# Side-chain edits in a minibinder against a GntR-type domain

The target is an HTH gntR-type domain-containing protein from Actinomycetes, a member of a family of helix-turn-helix DNA-binding proteins. Its site for the binder spans an N-terminal loop, neighbouring helices and a loop between short strands.

Target sequence: MQVDDTRPIWVQLVEEFRRRIVTGQWAPESRVPSVRELAQEAGVNPNTVQRALTELDRTGLTATERTAGRFVAAGAGTVEAIRRELAMGAARAYRDDAAAVGLNLDQAVDLLTECWPGAHGAGAGDHDDNQDDSDEH

Starting binder, 71 residues: SIEELEKRAKELQKEYDKELNKLAKELGLDPSDDAEYDFISAEAFEELGKQFKELFELQDYLQREKIRRRR

This is the structural model for those sequences.
Amino acid sequence: MQVDDTRPIWVQLVEEFRRRIVTGQWAPESRVPSVRELAQEAGVNPNTVQRALTELDRTGLTATERTAGRFVAAGAGTVEAIRRELAMGAARAYRDDAAAVGLNLDQAVDLLTECWPGAHGAGAGDHDDNQDDSDEH
Amino acid sequence: SIEELEKRAKELQKEYDKELNKLAKELGLDPSDDAEYDFISAEAFEELGKQFKELFELQDYLQREKIRRRR
């Protein structure tokens, strides 16, 4: 886990912890690592980790059980909403990058399909477009 | 200065630790490091956090300065 100096550190931790929940690195109903373990992992003050985890509790992603610790509490609907948000961000970044090099939507989708593991590259076999140039003199 | 800000953060941290230990005892928790961090509810922590907002902001600033200095 890496943090930088460009934004409040506790905000960066919230984003990372949300990602861990969405990806299943922190599985549903599993125990979240202790504040001290996470602080050591991130190289940050334990208070900063506590603030980030308190925000997860407030938003319903985790819950603290008296004397038992903190557990992942996000329901499947909440997890899917966060996953969609993360994926949408990546999609917009790809769109901007693809547009910057001159791809249109169809070309960008074809490329994504081609690089997807096990996907059918629907455009890979149809680059034999018609050669219907009418020759004019 | 950074030195003055570090001294203030240390003073505020001592007060925060005292209040956190008091809260843990009121909740029937062992006032160990785990009880102070892992078992305090979000509601209880937020009440305490209103009193120590300056501490949290100061610690964030100081931690970000340390990151910048390592580069």
């Amino acid at each position: 886990m890496q943090v930088d100096d460009t934004r409040p550190i506790w905000v960066q931790l919230v984003e990372e912890f949300r990602r861990r929940i969405v990806t299943g690195q922190w599985a549903p109903e599993s125990r979240v690592p202790s504040v001290r373990e996470l602080a050591q992992e991130a190289g940050v003050n334990p208070n900063t980790v506590q603030r980030a985890l308190t925000e997860l509790d407030r938003t319903g992603l985790t819950a603290t059980e008296r004397t038992a610790g903190r557990f992942v509490a996000a329901g499947a609907g909440t997890v899917e909403a966060i996953r969609r948000e993360l994926a949408m961000g990546a999609a917009r970044a790809y769109r901007d990058d693809a547009a910057a090099v001159g791809l249109n939507l169809d070309q960008a989708v074809d490329l994504l399909t081609e690089c997807w593991p096990g996907a059918h590259g629907a455009g890979a076999g149809d680059h034999d477009d018609n050669q219907d140039d009418s020759d004019e003199h | 200065s950074i030195e003055e800000l570090e001294k203030r953060a240390k003073e505020l941290q001592k007060e925060y630790d005292k209040e956190l230990n008091k809260l843990a005892k009121e909740l029937g928790l062992d006032p160990s490091d785990d009880a102070e961090y892992d078992f305090i509810s979000a509601e209880a922590f937020e009440e305490l956090g209103k009193q120590f907002k300056e501490l949290f902001e100061l610690q964030d600033y100081l931690q970000r300065e340390k990151i910048r200095r390592r580069r």

The binder has two helices, and the second supplies most of the starting interface. Its early turns meet target S34, V35 and T67, its middle lies against the target helix running from N47, and its end reaches target V3 to I9. All structures and changes in binding described here are computed, not measured. Each round edits the best design so far and is compared with it.

## 1. Y37T

Binder Y37, early in the second helix, rests against target V35 and P46 and hydrogen-bonds to N47 and, through its own backbone, Q50. With threonine here the design ranks far worse, and no reliable binding pose emerges. The short side chain probably cannot span the surface covered by the ring and its hydroxyl.

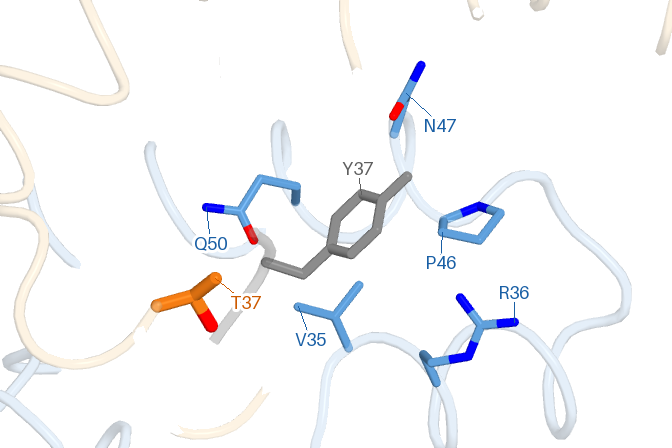
Y37T overlaid on the earlier pose near target V35, P46, N47 and Q50, with the old side chain gray, the new one orange and target residues blue. Throughout, dashed lines are the polar contacts of just the one model drawn; the text counts only contacts that most of the models share.

## 2. I67L

Near the binder's C-terminus, I67 lies against target V3, D4 and D5. Leucine leaves the ranking essentially unchanged, so isoleucine stays. L67 still touches target V3 and D4, while binder D38 loses contact with target S34 and binder E46 loses its salt bridge to target R58. Either hydrophobic isomer seems acceptable here.

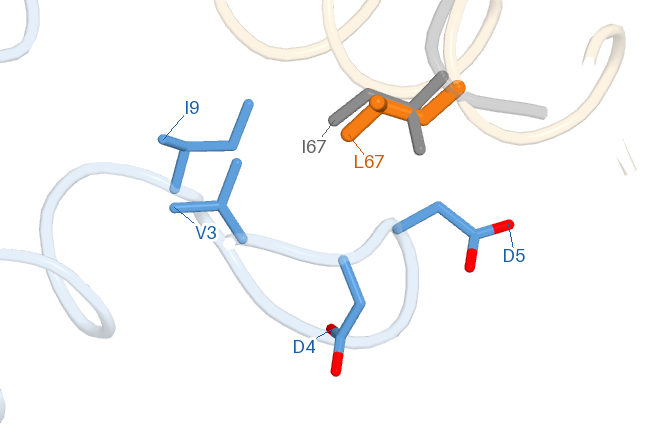
I67L beside target V3, D4, D5 and I9.

## 3. R64E

Binder R64, a turn earlier, hydrogen-bonds to the backbone of target D5 and R7 and leans on those residues and I9. Glutamate is predicted to destabilize the complex greatly, and the binder cannot be placed with confidence. A carboxylate cannot donate hydrogen bonds and may be repelled by target D4 and D5.

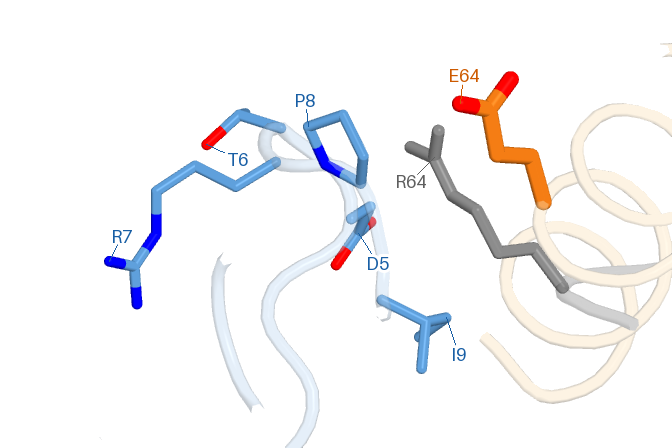
R64E beside target residues D5 to I9.

## 4. E4K+F39Y

Binder E4, in the first helix, has no steady target contact, while F39, in the second, touches target T67 and G69. The modelled interaction gets stronger, and both edits are carried forward.

K4 also finds no lasting partner. Y39 keeps the old contacts and adds target A68, and binder Y16 now meets target N47. A better fit of tyrosine against the loop is plausible, but its effect cannot be separated from the charge reversal at position 4.

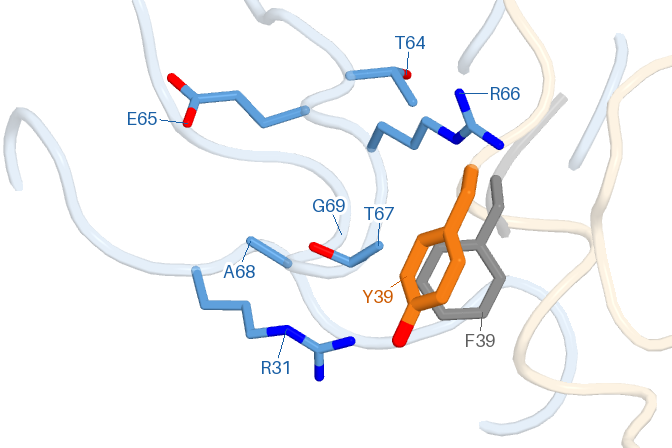
F39Y beside target R31 and residues T64 to G69.

## 5. E46M+R64K

Binder E46, midway along the second helix, touches target T54. Binder R64 holds the backbone of target D5 and R7 and also contacts P8 and I9. This pair ranks worse and is dropped.

M46 lies against target R58 instead. K64 keeps the hydrogen bond to target R7 but not to D5, and binder D38 lets go of target S34 and V35. Lysine may bridge the loop less well than arginine, although either edit could be responsible.

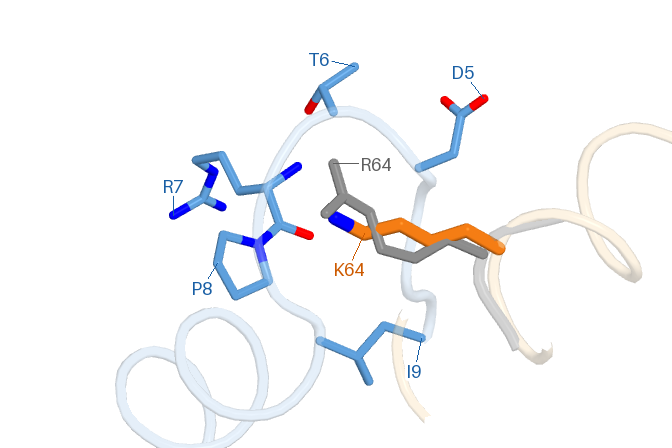
R64K with target D5, R7 and I9.

## 6. F56M+R71I

Binder F56 sits against target N47, and the terminal R71 has no persistent contact in the best design so far. The modelled interaction becomes much weaker.

I71 stays unengaged, while M56 touches target N45 and N47 in a shifted pose. Binder Q13 and Q59 lose their hydrogen bonds to target N47, and binder Q13 and Y16 bond to target N45. The rigid ring may help keep these polar groups aligned, though F56M is not tested alone.

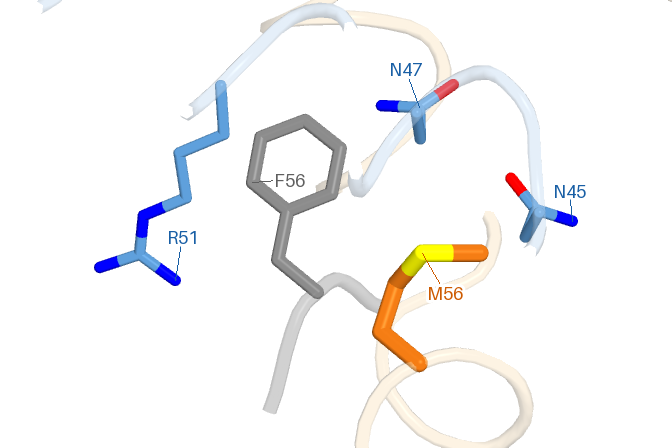
F56M near target N45, N47 and R51.

## 7. R64L+R71H

These edits replace binder R64, bonded to the backbone of target D5 and R7, and the unengaged binder R71. The variant ranks far worse and yields no dependable pose. Leucine's inability to hydrogen-bond to the loop is a likely cause, but H71 may contribute.

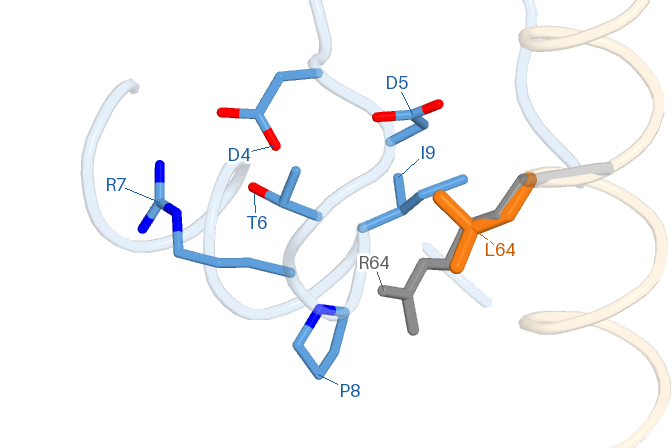
R64L alongside target residues D4 to I9.

## 8. D60F+R68N

In the second helix, binder D60 hydrogen-bonds to the backbone of target I9, and binder R68 rests on target D5. Together the edits are predicted to destabilize the complex severely. The pose is too uncertain to give contacts. Losing a hydrogen-bond acceptor and losing a positive charge near an acidic loop could both matter.

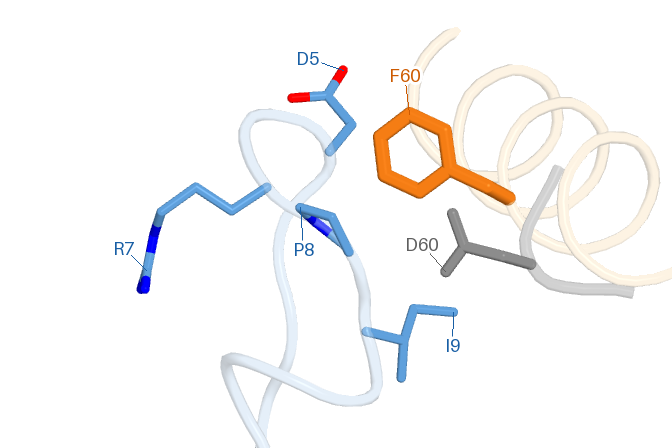
D60F near target D5, R7, P8 and I9.

## 9. R68N

Binder R68, which lies against target D5, is now edited alone. The design ranks far worse. N68 still touches target D5, while binder D38 loses its bond to the target V35 backbone and binder Y39 gains one to that of target T67. The local contacts do not explain so large a drop; arginine's charge may count beside target D4 and D5.

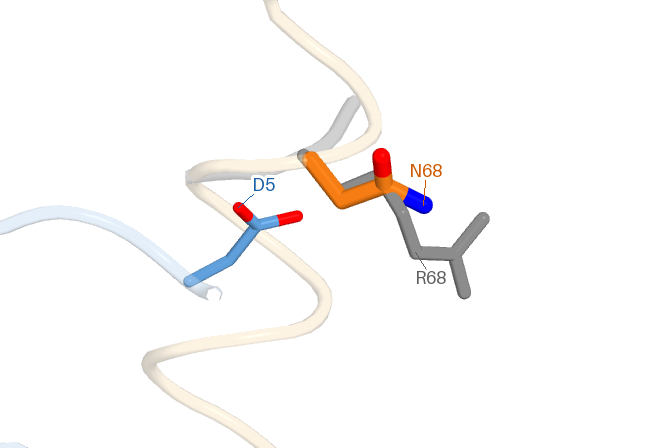
R68N next to target D5.

## 10. F56L+D60F

Binder F56 covers target N47, and binder D60 bonds to the target I9 backbone. Replacing both makes the modelled interaction much weaker.

The binder moves, leaving L56 on target N45 and F60 against target I9 without a hydrogen bond. As in round 6, binder Q13 and Q59 lose their bonds to target N47. The recurrence suggests that F56 helps set the pose, although neither round isolates it.

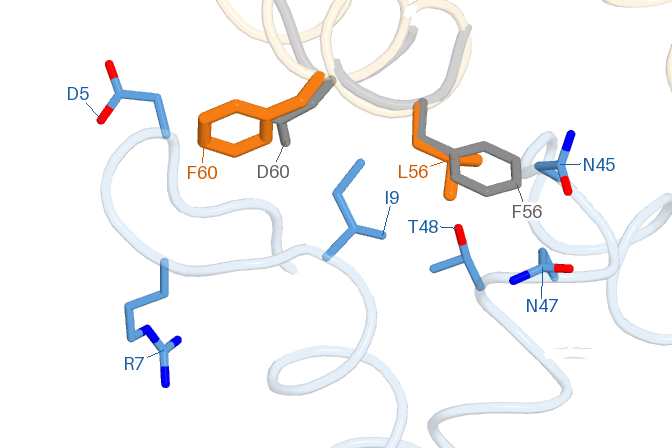
F56L+D60F near target I9, N45 and N47, with the old binder superposed on the new pose.

## 11. Y39H

Binder Y39 lies along target T67, A68 and G69. Histidine is predicted to be strongly destabilizing. H39 only grazes target T67, and the pose changes, breaking the bonds from binder Q13 and Q59 to target N47. The smaller, more polar ring probably covers this loop less well than phenylalanine or tyrosine.

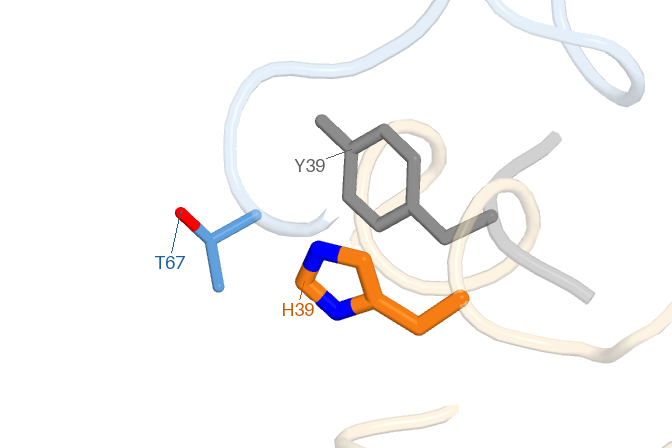
Y39H near target T67, with the old binder superposed on the new pose.

## 12. A35E+Q63D

Binder A35, near the start of the second helix, has no steady partner. Binder Q63 touches target I9, V44 and N45 and hydrogen-bonds to T48 and the N45 backbone. The ranking stays about level, and neither edit is kept.

E35 forms a salt bridge with target R31. D63 retains target V44 and the N45 backbone bond but loses I9 and T48. Binder D60 gains a bond to the target W10 backbone, while binder R64 loses its bonds to the loop. Gains and losses may cancel.

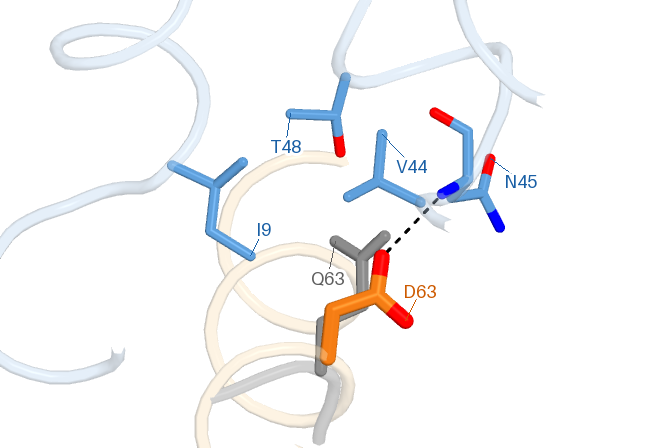
Q63D among target I9, V44, N45 and T48.

## 13. D60Y

This edit changes only binder D60, the partner of the target I9 backbone. With tyrosine the design ranks far worse and has no credible pose. Aspartate probably accepts a hydrogen bond from the backbone amide at a distance too short for a bulky ring.

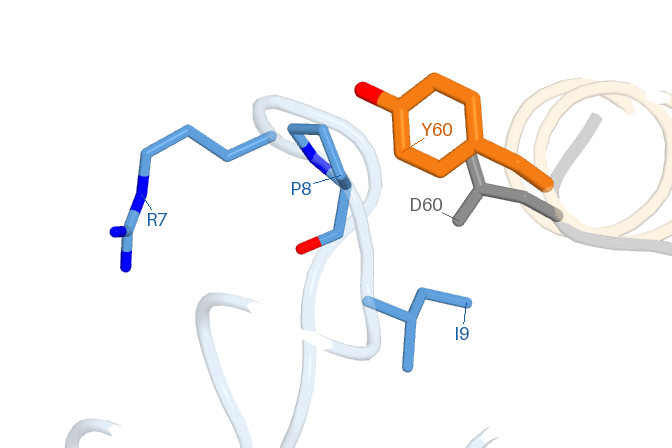
D60Y overlaid on the earlier pose near target R7, P8 and I9.

## 14. D60L

Leucine, closer to aspartate in shape, replaces binder D60 opposite target I9. The predicted complex is greatly destabilized, and the binder's placement is uncertain. Taken with the aromatic variants, this suggests that the position needs a well-placed acceptor as well as modest size.

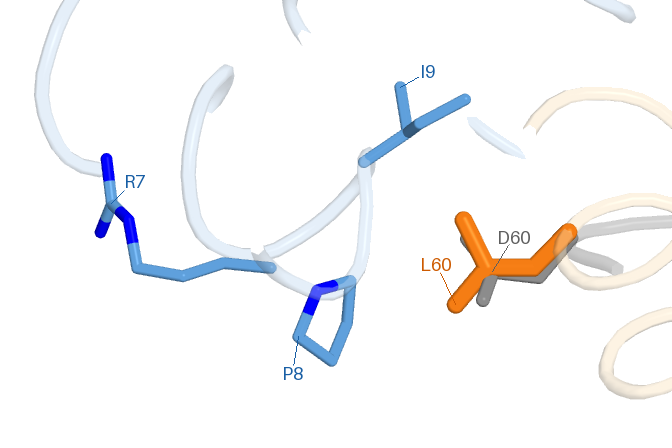
D60L overlaid on the earlier pose beside target R7, P8 and I9.

## 15. Q59L+R64Q

Binder Q59 touches and hydrogen-bonds to target N47, while binder R64 engages the backbone of target D5 and R7. The combination ranks far worse, with no trustworthy pose. Leucine cannot make the bond to target N47, and glutamine may be too short to reach the loop, but their shares are unresolved.

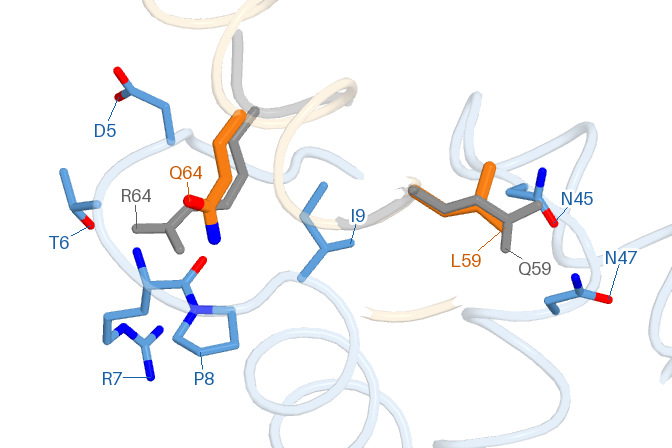
Q59L+R64Q overlaid on the earlier pose near target D5, R7, N45 and N47.

## 16. R64Y

Binder R64 spreads over target D5, R7, P8 and I9, bonding to the backbone of D5 and R7. With tyrosine the modelled interaction gets stronger, and the edit is kept.

Y64 contacts only target D5, preserving that backbone bond. Farther away, binder L29 meets target R66, the binder P31 backbone bonds to target R36, and binder D34 touches target S34. Binder Y16, Y39 and I67 lose contact with target N47, G69 and D5, respectively. Positive charge is thus apparently dispensable at position 64. A long donor that reaches the target D5 backbone may suffice, and the distant gains may supply the improvement.

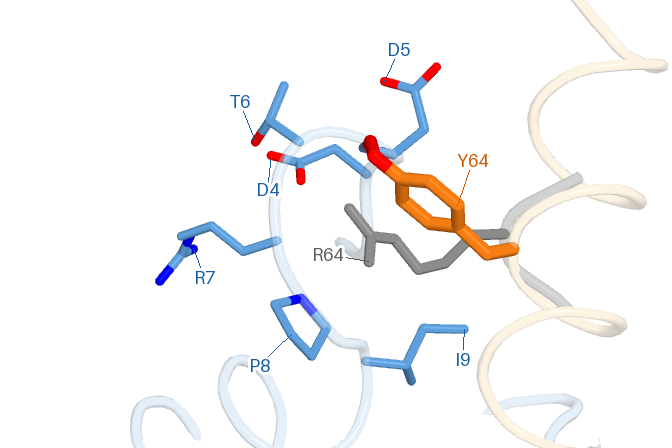
R64Y alongside target residues D4 to I9.

## The resulting design and what the target favors

The best design overall is E4K+F39Y+R64Y, which ranks far better than the start.

Final sequence: SIEKLEKRAKELQKEYDKELNKLAKELGLDPSDDAEYDYISAEAFEELGKQFKELFELQDYLQYEKIRRRR

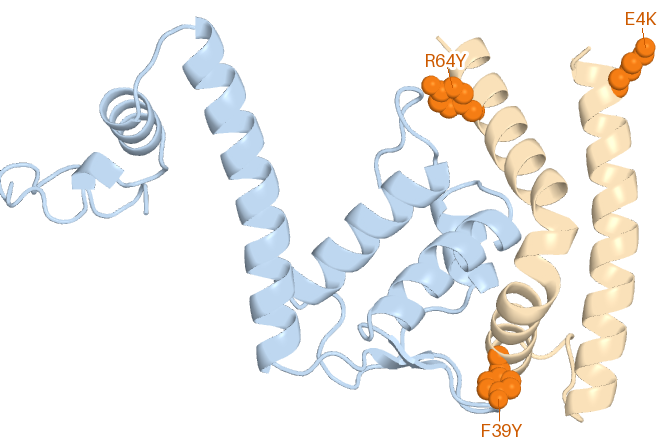
The final complex, with the target pale blue, the binder pale orange and the side chains changed by E4K+F39Y+R64Y as orange spheres.

At the target's N-terminal segment, the predictions favor hydrogen bonds to backbone: aspartate at binder position 60 for target I9, and tyrosine or, less favorably, arginine at 64 for target D5. They also favor arginine over asparagine at binder position 68, while 67 accepts isoleucine or leucine.

In the centre, they favor polar amides beside aromatic rings. Binder Q13 and Q59 bond to target N47, with binder F56 alongside, and binder Q63 bonds to target N45 and T48. Binder F45, never edited, covers target Q50, R51 and T54.

At the other end, they favor large aromatic side chains at binder positions 37 and 39. In the final model, Y37 lies on target V35 and R36, and binder Y39 on target T64, E65 and R66. Nearby, binder D34 and D38 form salt bridges with target R36 and R70, respectively.

Single edits argue against threonine at binder position 37, histidine at 39, leucine or tyrosine at 60 and glutamate at 64. With less certainty, since the edits come in pairs, the predictions also disfavor losing the ring at 56 or the amide at 59, and placing lysine, leucine or glutamine at 64.